Q: A tryptophan sits in a loop of the target, a DUF192 domain-containing protein from Bacillota, at a site rich in phenylalanines. What does a 63-residue minibinder need to fit there?

Target: MIYNHTKRNIVCQEVETAFTFVARFKGLMFREQINATKGLLLAPCDSVHMFFMRFPIDVVFIDKHYKVVGIELGLKPWRMSRRYKTARFALELPAGRAKDSGVVVGDVLELK

Starting binder: DEPYSKEELEEMIEFLEDSLERLQSELAEAIENGGSEEEIAEYEEAIALAKIALSIYEKKLAQ

Here is the predicted structure of the unmutated complex.
Amino acid sequence: MIYNHTKRNIVCQEVETAFTFVARFKGLMFREQINATKGLLLAPCDSVHMFFMRFPIDVVFIDKHYKVVGIELGLKPWRMSRRYKTARFALELPAGRAKDSGVVVGDVLELK
Amino acid sequence: DEPYSKEELEEMIEFLEDSLERLQSELAEAIENGGSEEEIAEYEEAIALAKIALSIYEKKLAQ
Repeated sequence: MIYNHTKRNIVCQEVETAFTFVARFKGLMFREQINATKGLLLAPCDSVHMFFMRFPIDVVFIDKHYKVVGIELGLKPWRMSRRYKTARFALELPAGRAKDSGVVVGDVLELK
Repeated sequence: DEPYSKEELEEMIEFLEDSLERLQSELAEAIENGGSEEEIAEYEEAIALAKIALSIYEKKLAQ
């Protein structure tokens, strides 16, 4: 579970993890969808690619102190995010989830 | 209707070239360390996908 300590709400209920380079590279490739309550946590990660993706996603970039340092809304298939030099995690969410949760840059998250 | 800029294509190509080099290095290590057939196949699949994506963007850059 990813909790927003600043907003006192849940950002992501069920978190999959990708901690090897090959797992991070494959990510969500070829999946038809991602469940509304799920997310993928990439670590270490400071940019996200959308190669072979079938749907857009939201991406929340988080630094080593668990502070949000960047957000990309509706990142489209076959595009790539910006690089966030201080990011150490990327949280991939269903498109619209970051906005609905109210997460913004500067929020402090908790990885439970 | 969503054209790629030259800079965007070059960034994605560079990322893919770096990723491919790293995947190939990790595959070589997995082979040397007696990695399972499943682990080796996972790297081989990721390498093939990286090459396909690279070819797509290189073709777009050449246009």

A: The binder begins with two helices laid against that site. All structures and binding effects here are computed, and none has been tested experimentally. Each trial mutates the best design so far and is compared with it.

Q: Does E8L, in the binder's first helix, raise, lower or preserve predicted binding?

A: It lowers it, in the prediction. Glutamate forms a salt bridge with target R79, while leucine hardly reaches that residue. Losing the charge pair probably explains the drop.

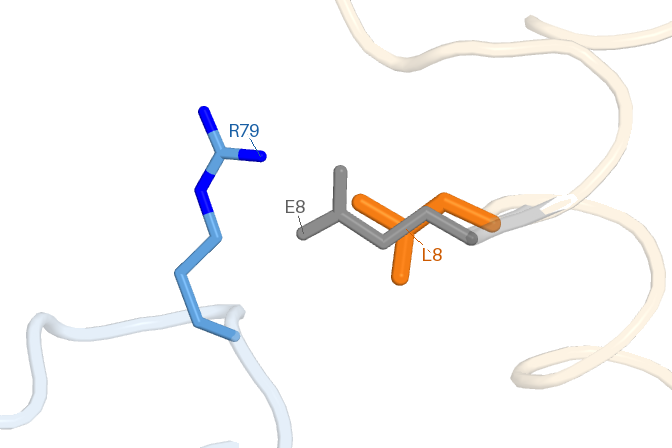
E8L beside target R79, with the old side chain gray, the new one orange and target residues blue. Here and below, any dashes link polar atoms that lie close in one sampled model; only those that persist from model to model count as bonds in the text.

Q: Is A50P, in the second helix, worth synthesizing for tighter binding?

A: Probably not; predicted binding looks unchanged. Proline rests against target F25 as alanine does. Binder L49 gains target F25 and M29, while binder A53 loses target F51. Proline often disrupts helices, but seems tolerated here.

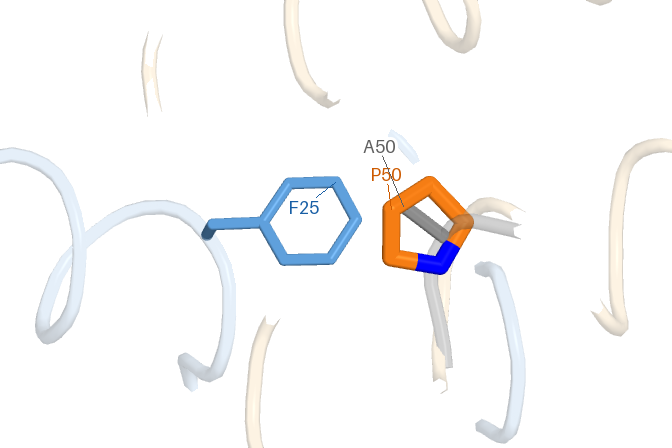
A50P with target F25.

Q: Is Y43A, in the same helix, predicted to be deleterious?

A: No, it is modelled as neutral. Tyrosine lies against target V22, which alanine only grazes. Binder E42 also loses V22, but new contacts with target F21 and K26 may compensate.

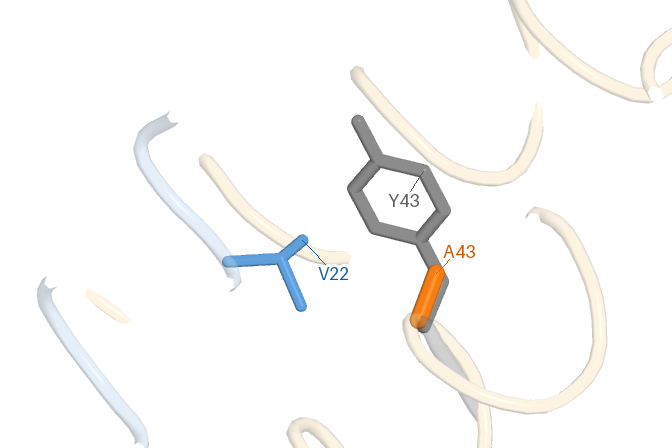
Y43A with target V22.

Q: Characterise the outcome of Y4D, in the binder's opening loop.

A: Greatly impaired binding is predicted. Tyrosine hydrogen-bonds to the backbone of target W78 and leans on target R79. Aspartate does neither, so a short acidic side chain seems unable to replace the ring's surface and the hydroxyl's reach.

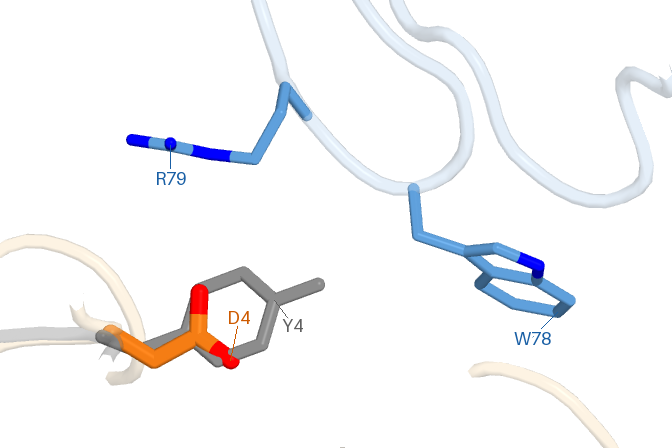
Y4D with target W78 and R79.

Q: Which way does L23P, in the first helix, move predicted binding?

A: Sharply down, in the model. Leucine nestles among target F21, V22 and F25; proline keeps only F21. Binder S19 and R22 lose their phenylalanine contacts too, suggesting that proline distorts the helix as well as removing hydrophobic surface.

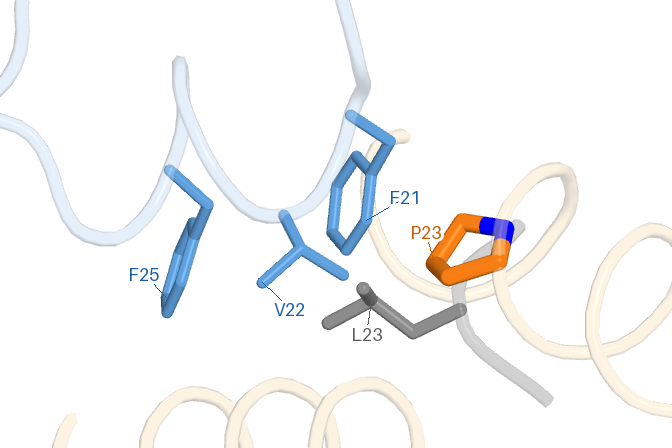
L23P with target F21, V22 and F25.

Q: Would P3H, in the opening loop, be worth making?

A: Probably not, as computed binding stays about level. Both residues merely brush target R79. Binder E2 loses its backbone hydrogen bond to R79, apparently at little cost.

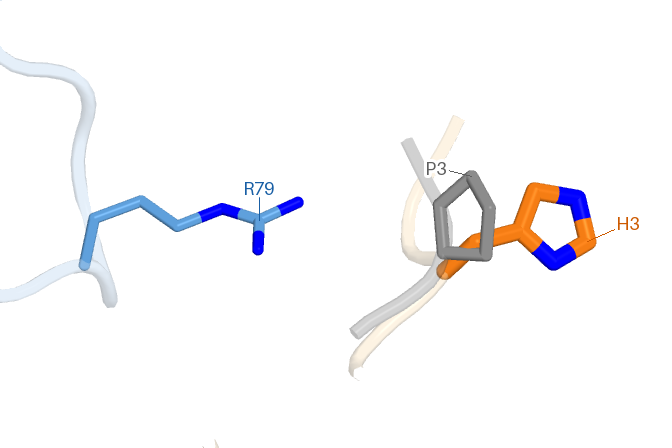
P3H with target R79.

Q: Does E45R, in the second helix, harm predicted binding?

A: No, the predicted effect is neutral. The salt bridge with target K26 disappears, and arginine finds no lasting partner. Binder E42 also pairs with K26, which may make this bridge dispensable.

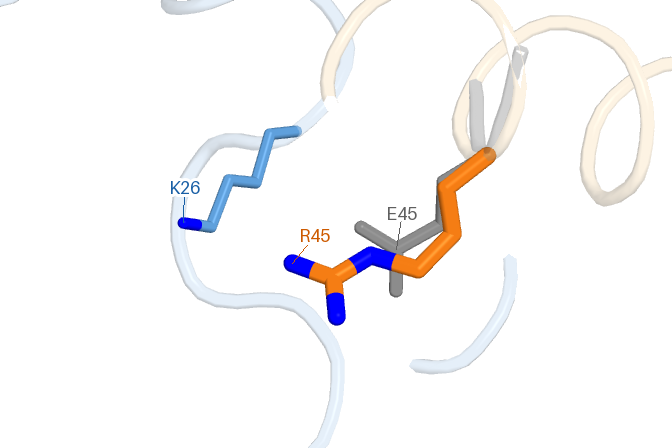
E45R with target K26.

Q: What is the outcome of E11R, in the first helix?

A: Improved binding is predicted, and this becomes the best design so far. Glutamate makes no sustained contact with the target. Arginine lies against target M80 and hydrogen-bonds to the backbone of target S81, probably because it is longer and can donate to a carbonyl.

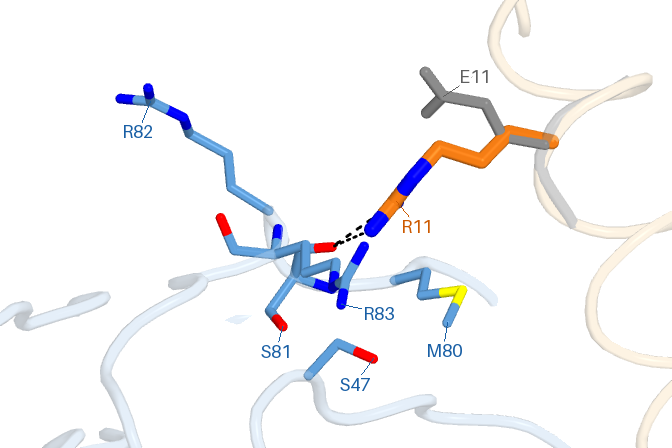
E11R with target residues including M80 and S81.

Q: With R11 in place, does R22Y raise, lower or preserve predicted binding?

A: It is predicted to preserve it. Tyrosine keeps this first-helix position against target F21 and removes a positive charge near target R24. Binder F15 gains target F25, but binder S19 and L23 lose it, and L23 also loses target V22, so the effects may cancel.

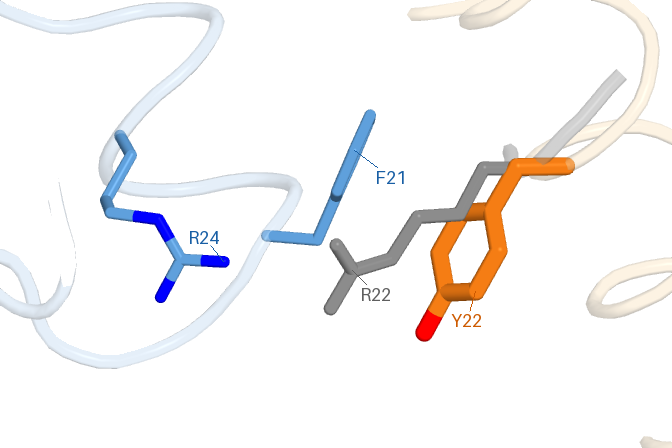
R22Y with target F21 and R24.

Q: Is M12Y, in the first helix, worth synthesizing?

A: Yes, likely; predicted binding improves, and Y12 joins R11 in the best design so far. Tyrosine retains methionine's contacts with target F51, R79 and M80 and adds a hydrogen bond to the M80 backbone. That bond plausibly accounts for the gain, even though binder R11 no longer rests against M80.

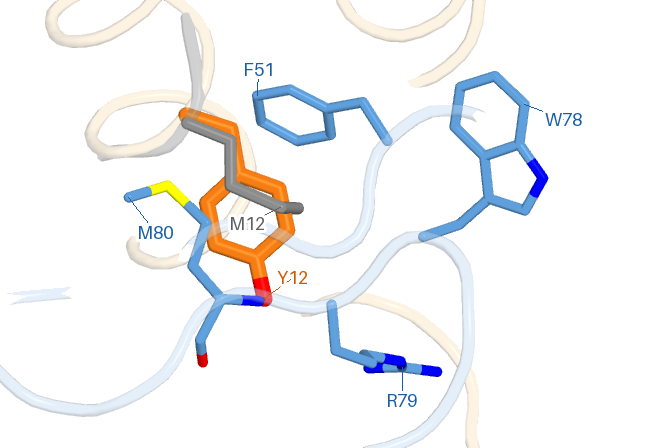
M12Y with target F51, W78, R79 and M80.

Q: Is Y43A predicted to be deleterious alongside R11 and Y12?

A: No, it again computes as neutral. Binder positions 42 and 43 largely let go of target V22, while binder E26 meets target F21 and binder A46 meets target K26. The tyrosine appears optional in both backgrounds.

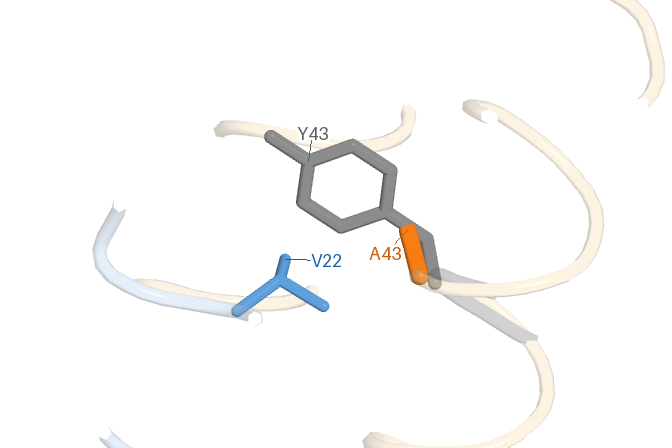
Y43A with target V22, in the binder carrying R11 and Y12.

Q: Characterise the outcome of A50L.

A: Impaired binding is predicted. Leucine still touches target F25, but binder L16, S19 and L23 all lose that ring. Since alanine and proline both fit, the larger leucine probably crowds F25 away from the first helix.

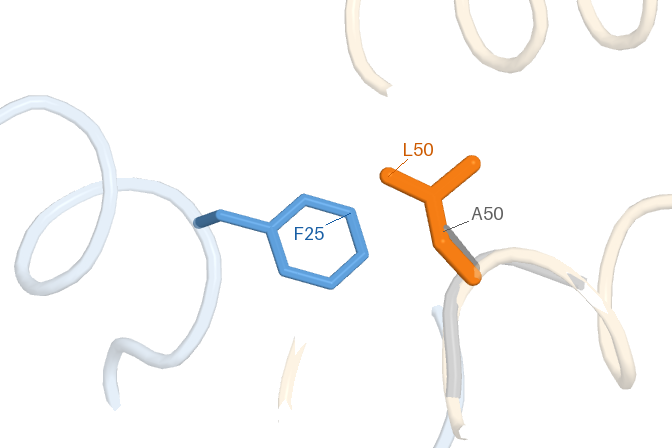
A50L with target F25.

Q: Does S19R, in the first helix, shift predicted binding up, down or neither?

A: Down, according to the model. Arginine touches target F21 and F25 just as serine does, and binder E26 and A46 even gain contacts with those rings. The contacts don't explain the loss, though a bulky, charged residue may sit poorly in such hydrophobic surroundings.

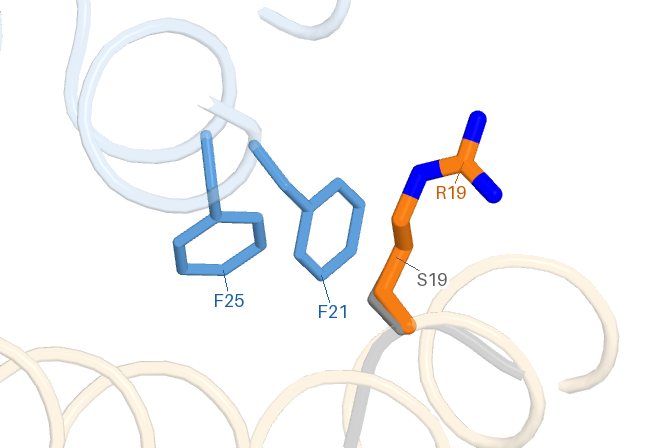
S19R with target F21 and F25.

Q: If I want tighter binding, should I make E42D, in the second helix?

A: Probably not; the prediction hardly moves. The shorter aspartate keeps the salt bridge with target K26 but gives up target V22, while binder A46 picks up K26. Either acid seems to serve.

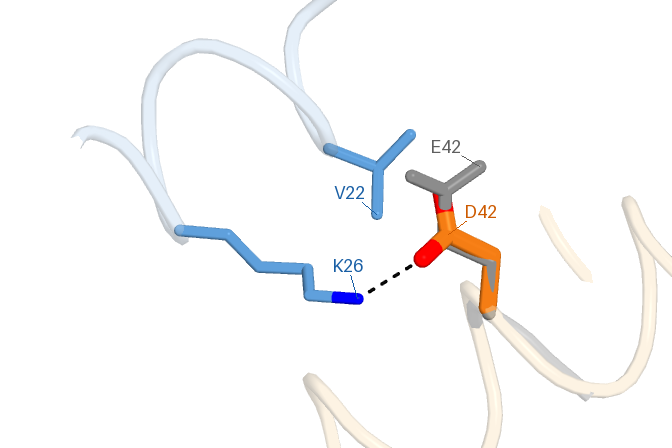
E42D with target V22 and K26.

Q: Is F15H, in the first helix, expected to hurt binding?

A: No, it is expected to be neutral. Histidine holds on to target F51 and M80 but loses target H49, and binder A46 gains target F25. A smaller, more polar ring appears sufficient.

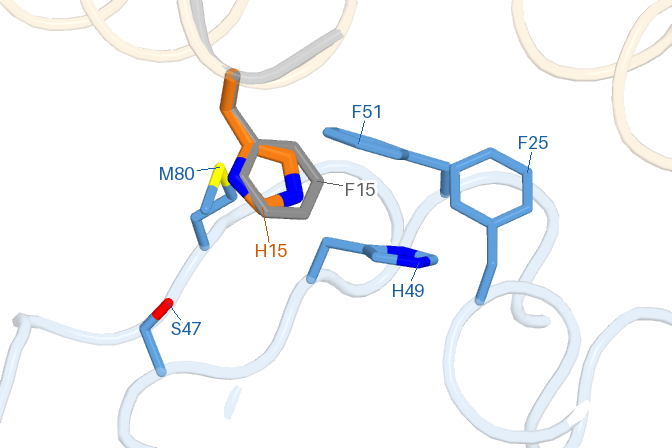
F15H with target residues including H49, F51 and M80.

Q: How does Y57M, in the second helix, turn out?

A: Predicted binding is essentially unchanged. Methionine stays against target F51 and W78 but lacks tyrosine's hydrogen bond to the W78 backbone. Hydrophobic contact seems to be what counts here.

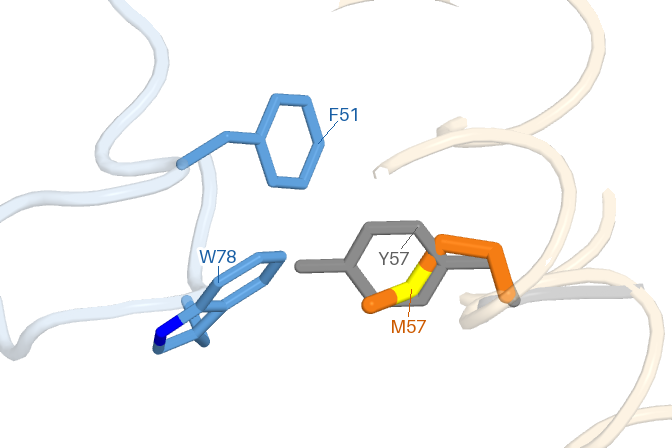
Y57M with target F51 and W78.

Q: Does R22E strengthen, weaken or preserve predicted binding?

A: It preserves it, in the model. Glutamate still touches target F21 and removes the like-charge pairing with target R24, without forming a salt bridge. As tyrosine gives no gain either, that repulsion probably matters little.

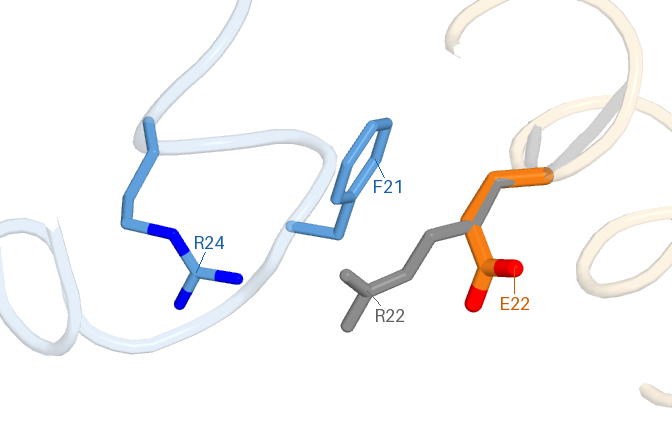
R22E with target F21 and R24.

Q: Does K6R, early in the first helix, merit synthesis?

A: Probably not; modelled binding is about the same. Neither side chain stays in touch with the target, and the charge is conserved.

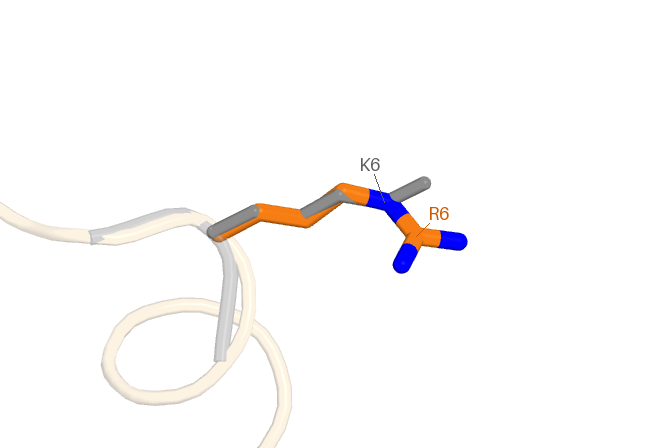
K6R, with no target residue near enough to draw.

Q: Is Y43S predicted to be detrimental?

A: No, it is computed to be neutral. Serine, like alanine, scarcely reaches target V22. Binder E42 trades V22 for a backbone hydrogen bond with target K26, and binder E45 settles against K26, perhaps offsetting the loss.

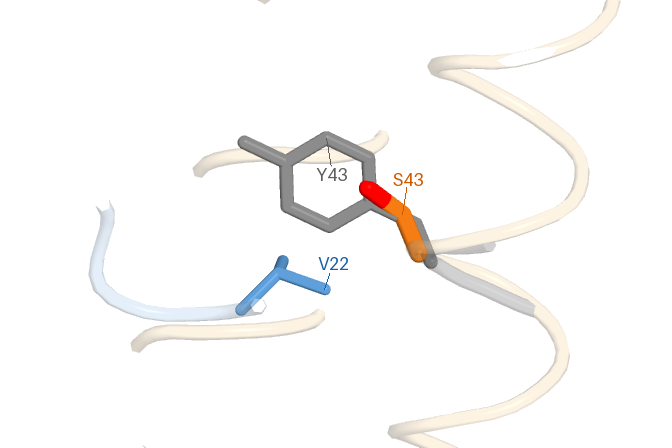
Y43S with target V22.

Q: Which design comes out best overall?

A: The one carrying E11R and M12Y. It is predicted to bind better than the start, and its interface is modelled with confidence.

Final binder: DEPYSKEELERYIEFLEDSLERLQSELAEAIENGGSEEEIAEYEEAIALAKIALSIYEKKLAQ

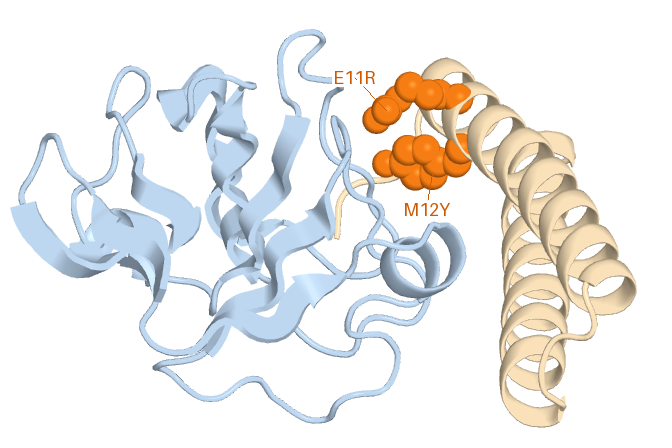
The final complex, with the target pale blue, the binder pale orange and the side chains changed by E11R and M12Y as orange spheres.

Q: What does this target want from a binder?

A: The predictions favor side chains that reach the target's loop backbone: binder Y4 to W78, Y12 to M80 and R11 to S81, with an acid at binder position 8 pairing with target R79. They also favor hydrophobic cover for target F21, V22 and F25, with leucine at binder position 23 and compact residues at 19 and 50. Binder L16, L49, I52, A53 and I56 extend that cover across target F30, F51, F52 and W78, although no trial tests them.

Binder positions 3, 6, 15, 22, 42, 43, 45 and 57 tolerate the substitutions tried. The predictions argue against aspartate at 4, leucine at 8 or 50, arginine at 19 and proline at 23.